# Mutating an antibody Fv against a charged helical face of ferredoxin

The site on this bacterial ferredoxin poses a problem of mixed charge. Glutamates and arginines lie side by side along its helices, so a binder side chain that pairs with one may be repelled by the next. Their long stems also offer surface for packing, provided the charged tips still find water or a partner.

Target sequence: MSDHNMNECIDNCIKCAVVCVETVKHCLTKGGQHASPEHIGLLQTCADICTVSANAMLRGIEGHKVTCGACAEICRQCAEACERMGDDEAMRRCAEACRRCAESCAQMASM

Starting Fv: VH: QVQLVQSGPEVKKPGTSMKISCKASGFTFSKYVMQWVRQARGQRLEWIGWINAGSGETNYAQKFQERVTITRDMSTSTAYMELSSLRSEDTAVYYCAARQVKRRYFEYWGQGTLVTVSS VL: DIQMTQSPSSLSASVGDRVTITCRASQSIEYAVNWYQQKPGRAPKLLIYAADFLQSGVPSRFSGSGSGTDFTLTISSLQPEDFATYYCQQYISIPWTFGQGTKLEIK

Folding the sequences together gives this model.
Amino acid sequence: MSDHNMNECIDNCIKCAVVCVETVKHCLTKGGQHASPEHIGLLQTCADICTVSANAMLRGIEGHKVTCGACAEICRQCAEACERMGDDEAMRRCAEACRRCAESCAQMASM
Amino acid sequence: QVQLVQSGPEVKKPGTSMKISCKASGFTFSKYVMQWVRQARGQRLEWIGWINAGSGETNYAQKFQERVTITRDMSTSTAYMELSSLRSEDTAVYYCAARQVKRRYFEYWGQGTLVTVSS
Amino acid sequence: DIQMTQSPSSLSASVGDRVTITCRASQSIEYAVNWYQQKPGRAPKLLIYAADFLQSGVPSRFSGSGSGTDFTLTISSLQPEDFATYYCQQYISIPWTFGQGTKLEIK
């Protein structure tokens, strides 16, 4: 794998973290199921792990495979949660960012 | 490899109908939405409507609602668009496009079919 | 119907220039905008979706930004193969509508 794959994963993680933070604001404004403690907590955790994963890769530490693995799984769960929210454009956008990040992080974790 | 192959150009007289085919390959047809868009010379793209290939559900722009029928054949992985009561302003290149049901962008496009309506 | 208005209608630029094309929606569409490139005689090609997601296989010199009503497509360093017409398209509500296009000519 080239450095391009790791750089792409870093970019995906940064994008996903930003989108998850934006999505928390959207969900709190919308209320109801979108603002459930479970959903908000998952979005916040996803933003946090994406930030940790991006930073670990940027720092070049050996442990980035562990953080990428955690990021891939949390992003997968976050994407699924967003997809269950129906025809909300913010949810579709968040799910897309999370799935792109999950896929690239899974690749980094398995190398 | 994904391909959308459309039927060839047509020349039609006003008041008649035309029917364009769009044969899909390279993806699971039932998981896609087949959409139709047209472009008159020098003008913007105009969305006509779509069919969910799996469910058969359709949705048409109100402008075309009374004249358009979009169908599909699951056995040949082919979508069809029929436009009736043709007028000269229906002269355009007609494109089919495909997207996954969950996506909201035109992921794959056919080559386009020129339909000329002239008296 | 939601109207999409692009600016400019056309522009000329040199290889290596940074180019910015804008698109304004007649009402808020959140992030629900796609950008397409169309070369003469060809079908459109997706570049950017959901305002700022780069489609797979599209060069990184293309980027999108914006939300609400005002959106931008940027080409950071123009290449000869980038001459084309560019369209924005909203998908928040049916009918899905396109901008009138921006024709980019390379000097």

All structures and binding changes here come from computational prediction, and none is measured in the lab. Binder residues carry H: or L: for the heavy or light chain, and target residues have no prefix. Numbering is sequential along each chain. Each variant is built on and compared with the incumbent, the best design so far.

## Variant 1: L:Y31L, L:D52G

With L:Y31L and L:D52G, predicted affinity decreases sharply. In the starting design, L:Tyr31 in CDR-L1 rests against Arg93, and L:Asp52 in CDR-L2 forms salt bridges with Lys15 and Arg93. The variant cannot be placed reliably on the target. Losing the carboxylate is a plausible cause, though the two mutations are not tested separately.

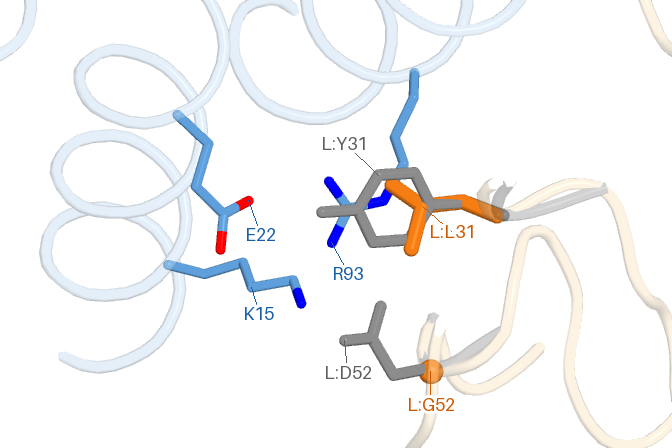
L:Y31L and L:D52G laid onto the starting pose, with old side chains gray, new ones orange, and target Lys15, Glu22 and Arg93 blue. Here and below, any dashes link polar atoms that lie close in one sampled model; the description keeps to bonds found in a majority of the models.

## Variant 2: L:Y31H, L:I94T

The variant carrying L:Y31H and L:I94T is expected to be a stronger binder and becomes the incumbent. L:His31 lies against Arg93 as the tyrosine did, while position L:94 in CDR-L3 has no lasting contact before or after. The smaller ring may fit better beside the arginine, but the contacts do not explain the gain.

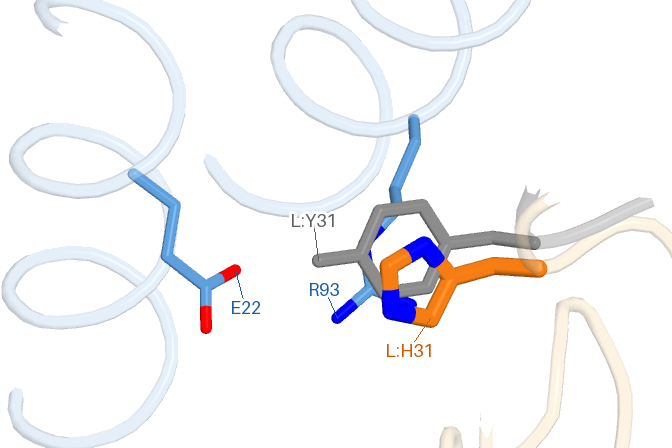
L:Y31H beside target Glu22 and Arg93.

## Variant 3: L:A32V, L:F53T, L:L54P

Combining L:A32V, L:F53T and L:L54P is predicted to destabilize the complex severely, and no dependable pose emerges. In the incumbent, L:Ala32 touches Glu89, the L:Leu54 backbone hydrogen-bonds to Arg100, and L:Phe53 nestles among Lys15, Arg93, Glu96, Ala97 and Arg100. Threonine probably cannot fill that space, proline may distort the loop, and valine may crowd Glu89.

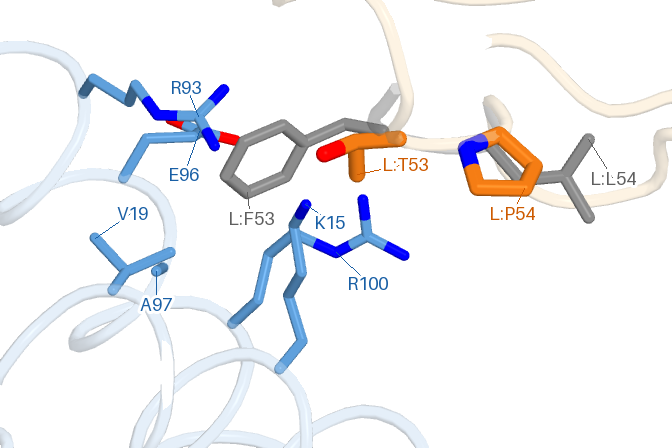
L:F53T and L:L54P laid onto the incumbent's pose, with target Lys15, Val19, Arg93, Glu96, Ala97 and Arg100.

## Variant 4: L:E30Q, L:I92L

L:E30Q with L:I92L leaves predicted affinity essentially unchanged, so neither is kept. Position L:30 only grazes Glu89 and Ala90, whether charged or neutral. L:Ile92 in CDR-L3 leans on Glu89, and leucine makes a fainter contact. Both positions appear peripheral enough to accept conservative changes.

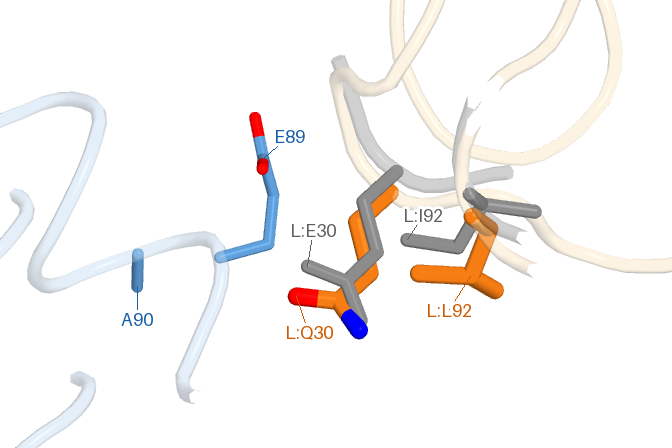
L:E30Q and L:I92L near target Glu89 and Ala90.

## Variant 5: L:H31R, L:I92E

L:H31R and L:I92E give what is expected to be a weaker binder. L:Arg31 gains a salt bridge to Glu22 but still lies against Arg93, bringing two positive charges together. L:Glu92 loses the isoleucine's contact with Glu89, and the packing of L:Ala32 against Glu89 and H:Arg104 against Arg92 also disappears. The new ion pair apparently cannot repay these costs.

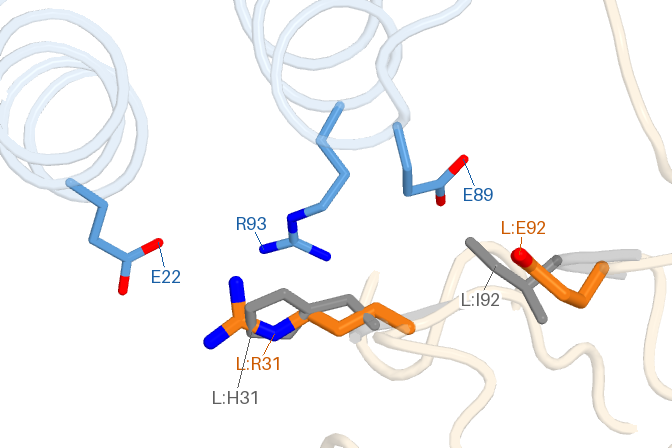
L:H31R and L:I92E with target Glu22, Glu89 and Arg93.

## Variant 6: L:H31E, L:F53N

Predicted affinity decreases steeply with L:H31E and L:F53N, and the binding geometry becomes uncertain. Glutamate could in principle pair with Arg93, where the histidine rests. Asparagine, however, puts a small polar amide in place of a phenyl ring that covers Ala97 and the surrounding charged residues, which seems the likelier source of damage.

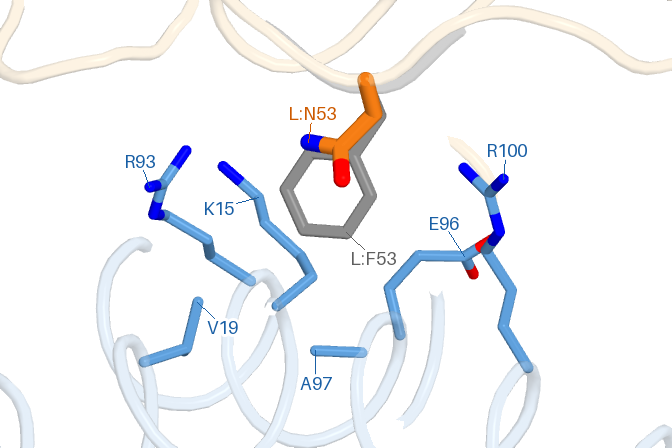
L:F53N laid onto the incumbent's pose among target Lys15, Val19, Arg93, Glu96, Ala97 and Arg100.

## Variant 7: L:F53Y, L:I92A

The pair L:F53Y and L:I92A is predicted to destabilize the complex greatly, leaving no trustworthy pose. Tyrosine keeps the ring but adds a hydroxyl, which may lack room or a partner in the patch around Ala97. Alanine removes most of the side chain that meets Glu89. Since loosening that contact is tolerated in variant 4, suspicion falls more on the hydroxyl.

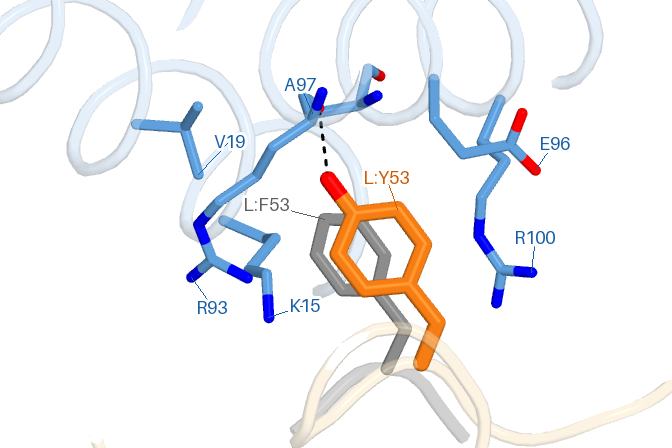
L:F53Y among target Lys15, Val19, Arg93, Glu96, Ala97 and Arg100.

## Variant 8: L:Y49F, L:D52N, L:Y91N

A far weaker binder is expected from L:Y49F, L:D52N and L:Y91N. In the incumbent, framework residue L:Tyr49 hydrogen-bonds to Glu96 and Arg100, L:Asp52 pairs with Lys15 and Arg93, and L:Tyr91 both touches and hydrogen-bonds to Glu89. The mutations remove a hydroxyl, a charge and a ring at once. With no reliable model of the complex, the loss cannot be apportioned.

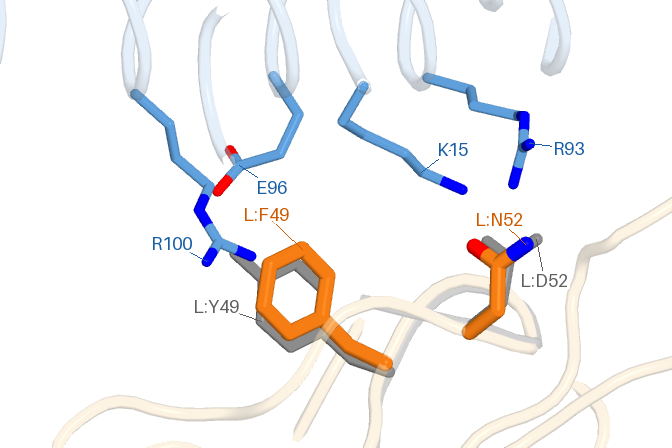
L:Y49F and L:D52N laid onto the incumbent's pose, with target Lys15, Arg93, Glu96 and Arg100.

## Variant 9: H:K102Q, H:Y105F

With H:K102Q and H:Y105F in CDR-H3, predicted affinity increases, and both pass into the new incumbent. H:Lys102 pairs with Glu83 but sits near the like charge of Arg99, whereas glutamine does neither and only brushes Arg92. H:Phe105 gives up the tyrosine's faint contact with Glu96. Relief of repulsion or a lower cost of shedding water could contribute, but no substantial new contact accounts for the result.

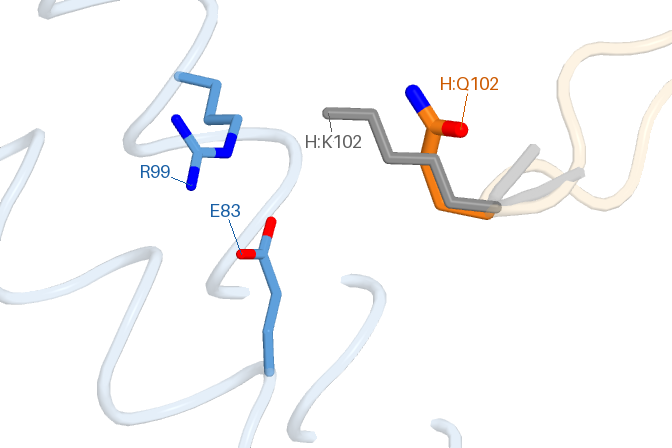
H:K102Q with target Glu83 and Arg99.

## Variant 10: H:R99H, L:H31Y, L:A32G

Together, H:R99H, L:H31Y and L:A32G are predicted to destabilize the complex. Position H:99 has no persistent target contact with either side chain, and the restored L:Tyr31 still meets Arg93. Glycine at L:32 nearly loses touch with Glu89, while L:Ala50 gains packing against Arg93. The missing methyl group and the partial reversal of variant 2 are both plausible costs.

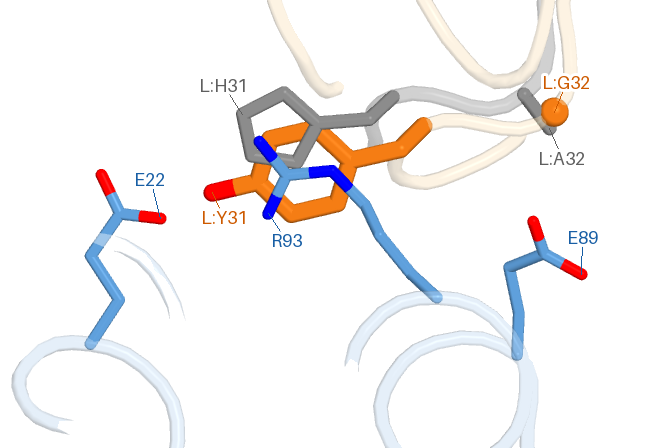
L:H31Y and L:A32G near target Glu22, Glu89 and Arg93.

## Variant 11: H:R103Y, L:Y49S, L:L54F

H:R103Y, L:Y49S and L:L54F bring a large decrease in predicted affinity, with no well-defined pose. The incumbent holds Glu96 through a salt bridge from H:Arg103 and a hydrogen bond from L:Tyr49. It holds Arg100 through that same tyrosine and the L:Leu54 backbone. Taking both partners from Glu96 at once may be too costly, and the role of the bulkier L:Phe54 is unresolved.

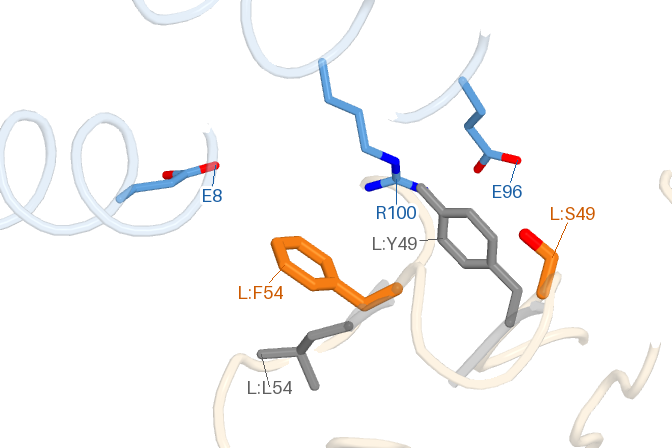
L:Y49S and L:L54F with target Glu8, Glu96 and Arg100.

## Variant 12: H:R103Q, L:A32V

An Fv with H:R103Q and L:A32V is expected to be a weaker binder. Glutamine loses the arginine's salt bridge and packing with Glu96. L:Val32, although larger than alanine, makes only marginal contact with Glu89, and both L:Tyr91 and L:Ile92 lose their hold on that glutamate. A new salt bridge from H:Arg104 to Glu89 seems insufficient compensation.

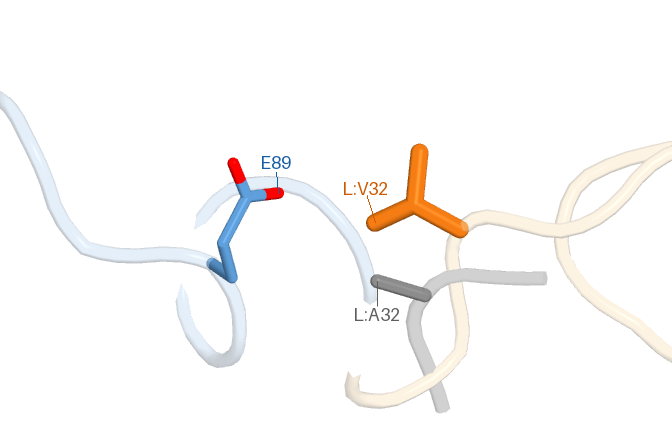
L:A32V beside target Glu89.

## Variant 13: H:Q102K, H:R104Y, L:Y49S

The combination of H:Q102K, H:R104Y and L:Y49S is predicted to stabilize the complex and becomes the incumbent. H:Tyr104 keeps the packing against Arg92 without the arginine's like charge, a plausible source of the gain. The restored H:Lys102 rests on Glu83.

L:Ser49 gives up the hydrogen bonds to Glu96 and Arg100, so the tyrosine is dispensable here. H:Phe105 now lies against Glu96, while H:Arg103 loses its packing there and adds a salt bridge to Glu103. At Glu89, L:Glu30 takes over packing from L:Ile92. L:Y49S also appears in variant 11, which suggests that the loss there depends on the accompanying mutations.

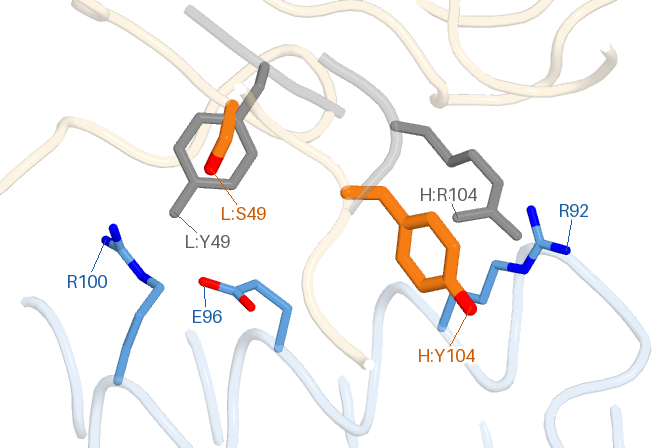
H:R104Y and L:Y49S with target Arg92, Glu96 and Arg100.

## Variant 14: H:Y104L, L:D52N, L:L54T

Predicted affinity decreases greatly under H:Y104L, L:D52N and L:L54T. Leucine still touches Arg92, and threonine preserves the backbone bond to Arg100. L:Asn52, however, trades the salt bridges with Lys15 and Arg93 for hydrogen bonds, and L:Phe53 loses contact with Lys15. Gains elsewhere, including a salt bridge from H:Lys102 to Glu83, do not rescue the variant. Taken with variants 1 and 8, this suggests that the negative charge at L:52 matters.

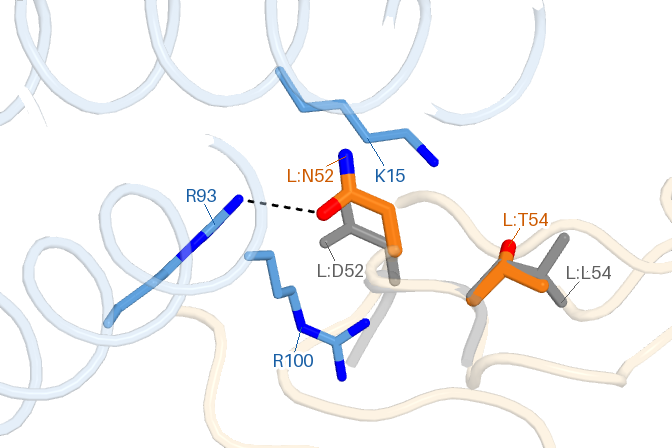
L:D52N and L:L54T near target Lys15, Arg93 and Arg100.

## Variant 15: L:A32V, L:A50V, L:L54Y

L:A32V, L:A50V and L:L54Y are expected to make a much weaker binder, whose placement is unreliable. All three enlarge residues that sit close to the target: L:Ala32 touches Glu89, while L:Ala50 and L:Leu54 make backbone hydrogen bonds with Arg93 and Arg100, respectively. The added bulk may keep the light-chain loops from approaching the helix.

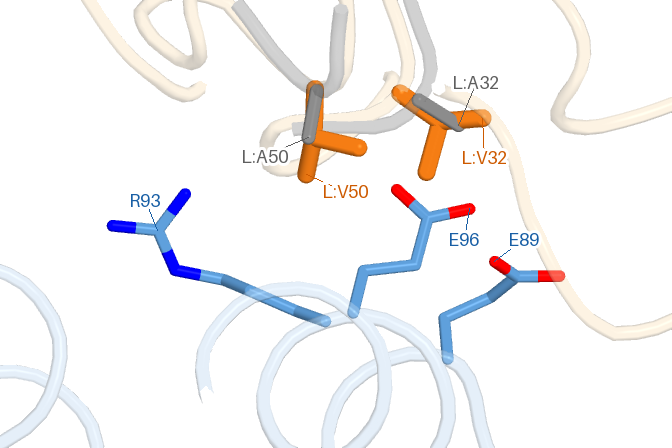
L:A50V and L:A32V with target Glu89, Arg93 and Glu96.

## Variant 16: H:F105K, H:F106L, H:E107L

With H:F105K, H:F106L and H:E107L, predicted affinity increases, and all three are carried forward. H:Lys105 keeps the packing against Glu96 and adds a salt bridge, as suits a hydrocarbon stem with a charged tip. Positions H:106 and H:107 have no sustained target contact before or after. The ion pair is the most direct explanation, although the leucines could influence loop shape.

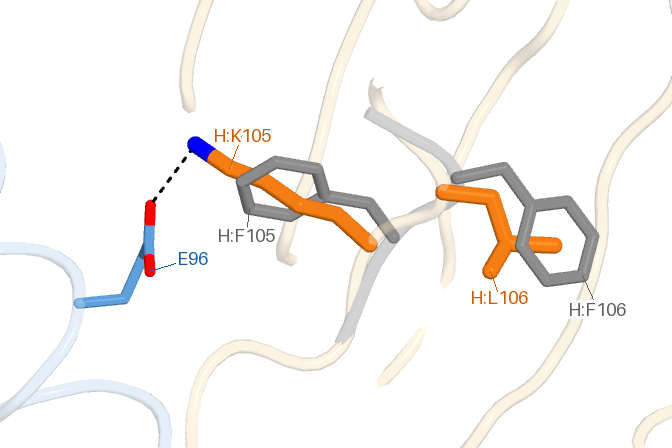
H:F105K and H:F106L with target Glu96.

## Variant 17: H:K102Q, L:F53L, L:Y91S

Predicted affinity holds about level with H:K102Q, L:F53L and L:Y91S, and the incumbent stays. Glutamine touches Glu83 as lysine does. L:Leu53 retains Lys15, Glu96, Ala97 and Arg100 but loses Val19 and Arg93, suggesting that nonpolar character matters more here than aromaticity.

L:Ser91 loses the tyrosine's grip on Glu89 and only skims Arg92, and L:Glu30 now sits near the like charge of Glu89. A new backbone hydrogen bond from L:Ala32 to Glu89 and packing of L:Ala50 against Arg93 may offset these costs.

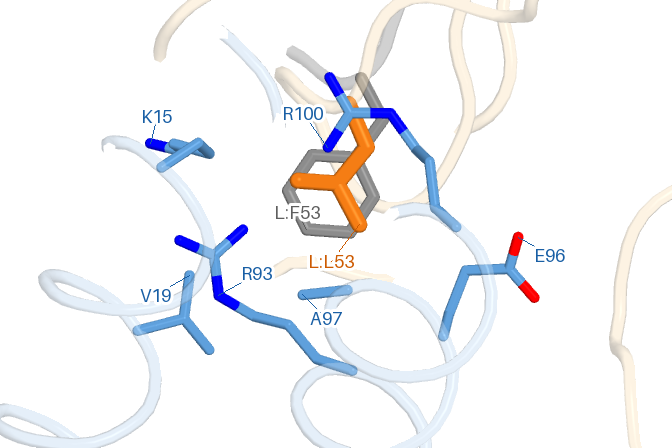
L:F53L among target Lys15, Val19, Arg93, Glu96, Ala97 and Arg100.

## Variant 18: H:Y104R, L:H31Y

H:Y104R and L:H31Y, both returns to starting residues, are predicted to destabilize the complex strongly. H:Arg104 again presses a positive charge against Arg92. L:Tyr31 keeps the contact with Arg93, while L:Tyr91 loses its packing against Glu89. Renewed repulsion fits the reading of variant 13, but tyrosine at L:31 may share the blame.

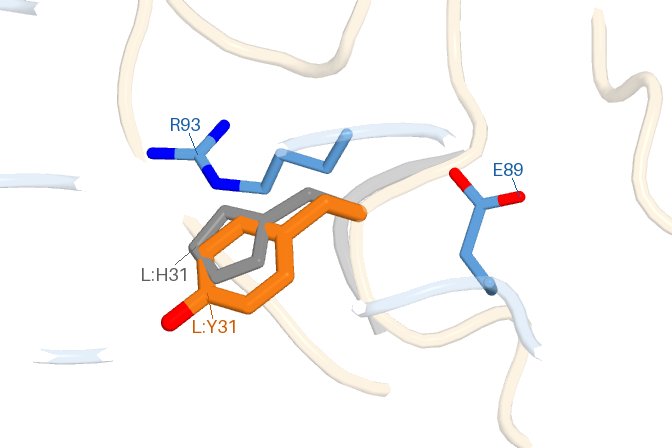
L:H31Y beside target Glu89 and Arg93.

## The resulting design

Variant 16 is the best overall. It has a confidently modelled interface and is expected to be a far stronger binder than the starting Fv, from which it differs by H:R104Y, H:Y105K, H:F106L, H:E107L, L:Y31H, L:Y49S and L:I94T.

Final Fv: VH: QVQLVQSGPEVKKPGTSMKISCKASGFTFSKYVMQWVRQARGQRLEWIGWINAGSGETNYAQKFQERVTITRDMSTSTAYMELSSLRSEDTAVYYCAARQVKRYKLLYWGQGTLVTVSS VL: DIQMTQSPSSLSASVGDRVTITCRASQSIEHAVNWYQQKPGRAPKLLISAADFLQSGVPSRFSGSGSGTDFTLTISSLQPEDFATYYCQQYISTPWTFGQGTKLEIK

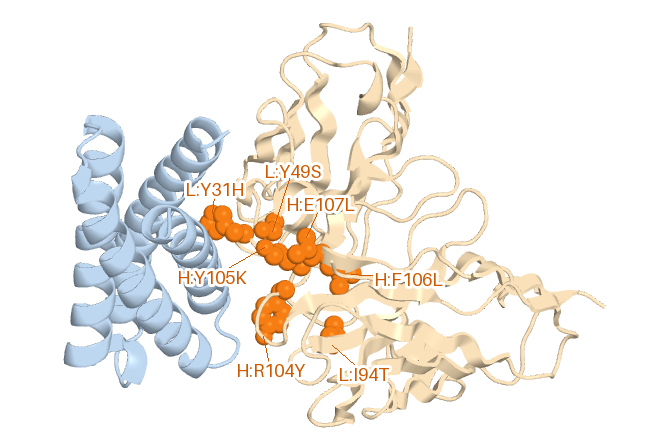
The whole final complex, with the target pale blue, the binder pale orange, and side chains that differ from the start as orange spheres.

## What this target wants from a binder

Every variant combines mutations, so preferences at single positions are inferences. In CDR-L2, the predictions favor aspartate at L:52, between Lys15 and Arg93, and a nonpolar side chain at L:53, over Ala97 and the surrounding stems. Phenylalanine serves there, and leucine appears tolerable. Nearby, they favor histidine at L:31 against Arg93 and alanines at L:32 and L:50, where the loops come close to the helix.

In CDR-H3, the predictions favor positive charges that reach glutamates: H:Arg103 for Glu96 and Glu103, and H:Lys105 for Glu96. Between them, the neutral ring of H:Tyr104 suits Arg92. The tyrosines at L:49 and L:91 appear replaceable when other contacts compensate.

The predictions disfavor neutralizing L:Asp52 or H:Arg103, putting polar groups at L:53, enlarging the close-set alanines, and laying an arginine against Arg92 or Arg93, even when it also reaches a glutamate.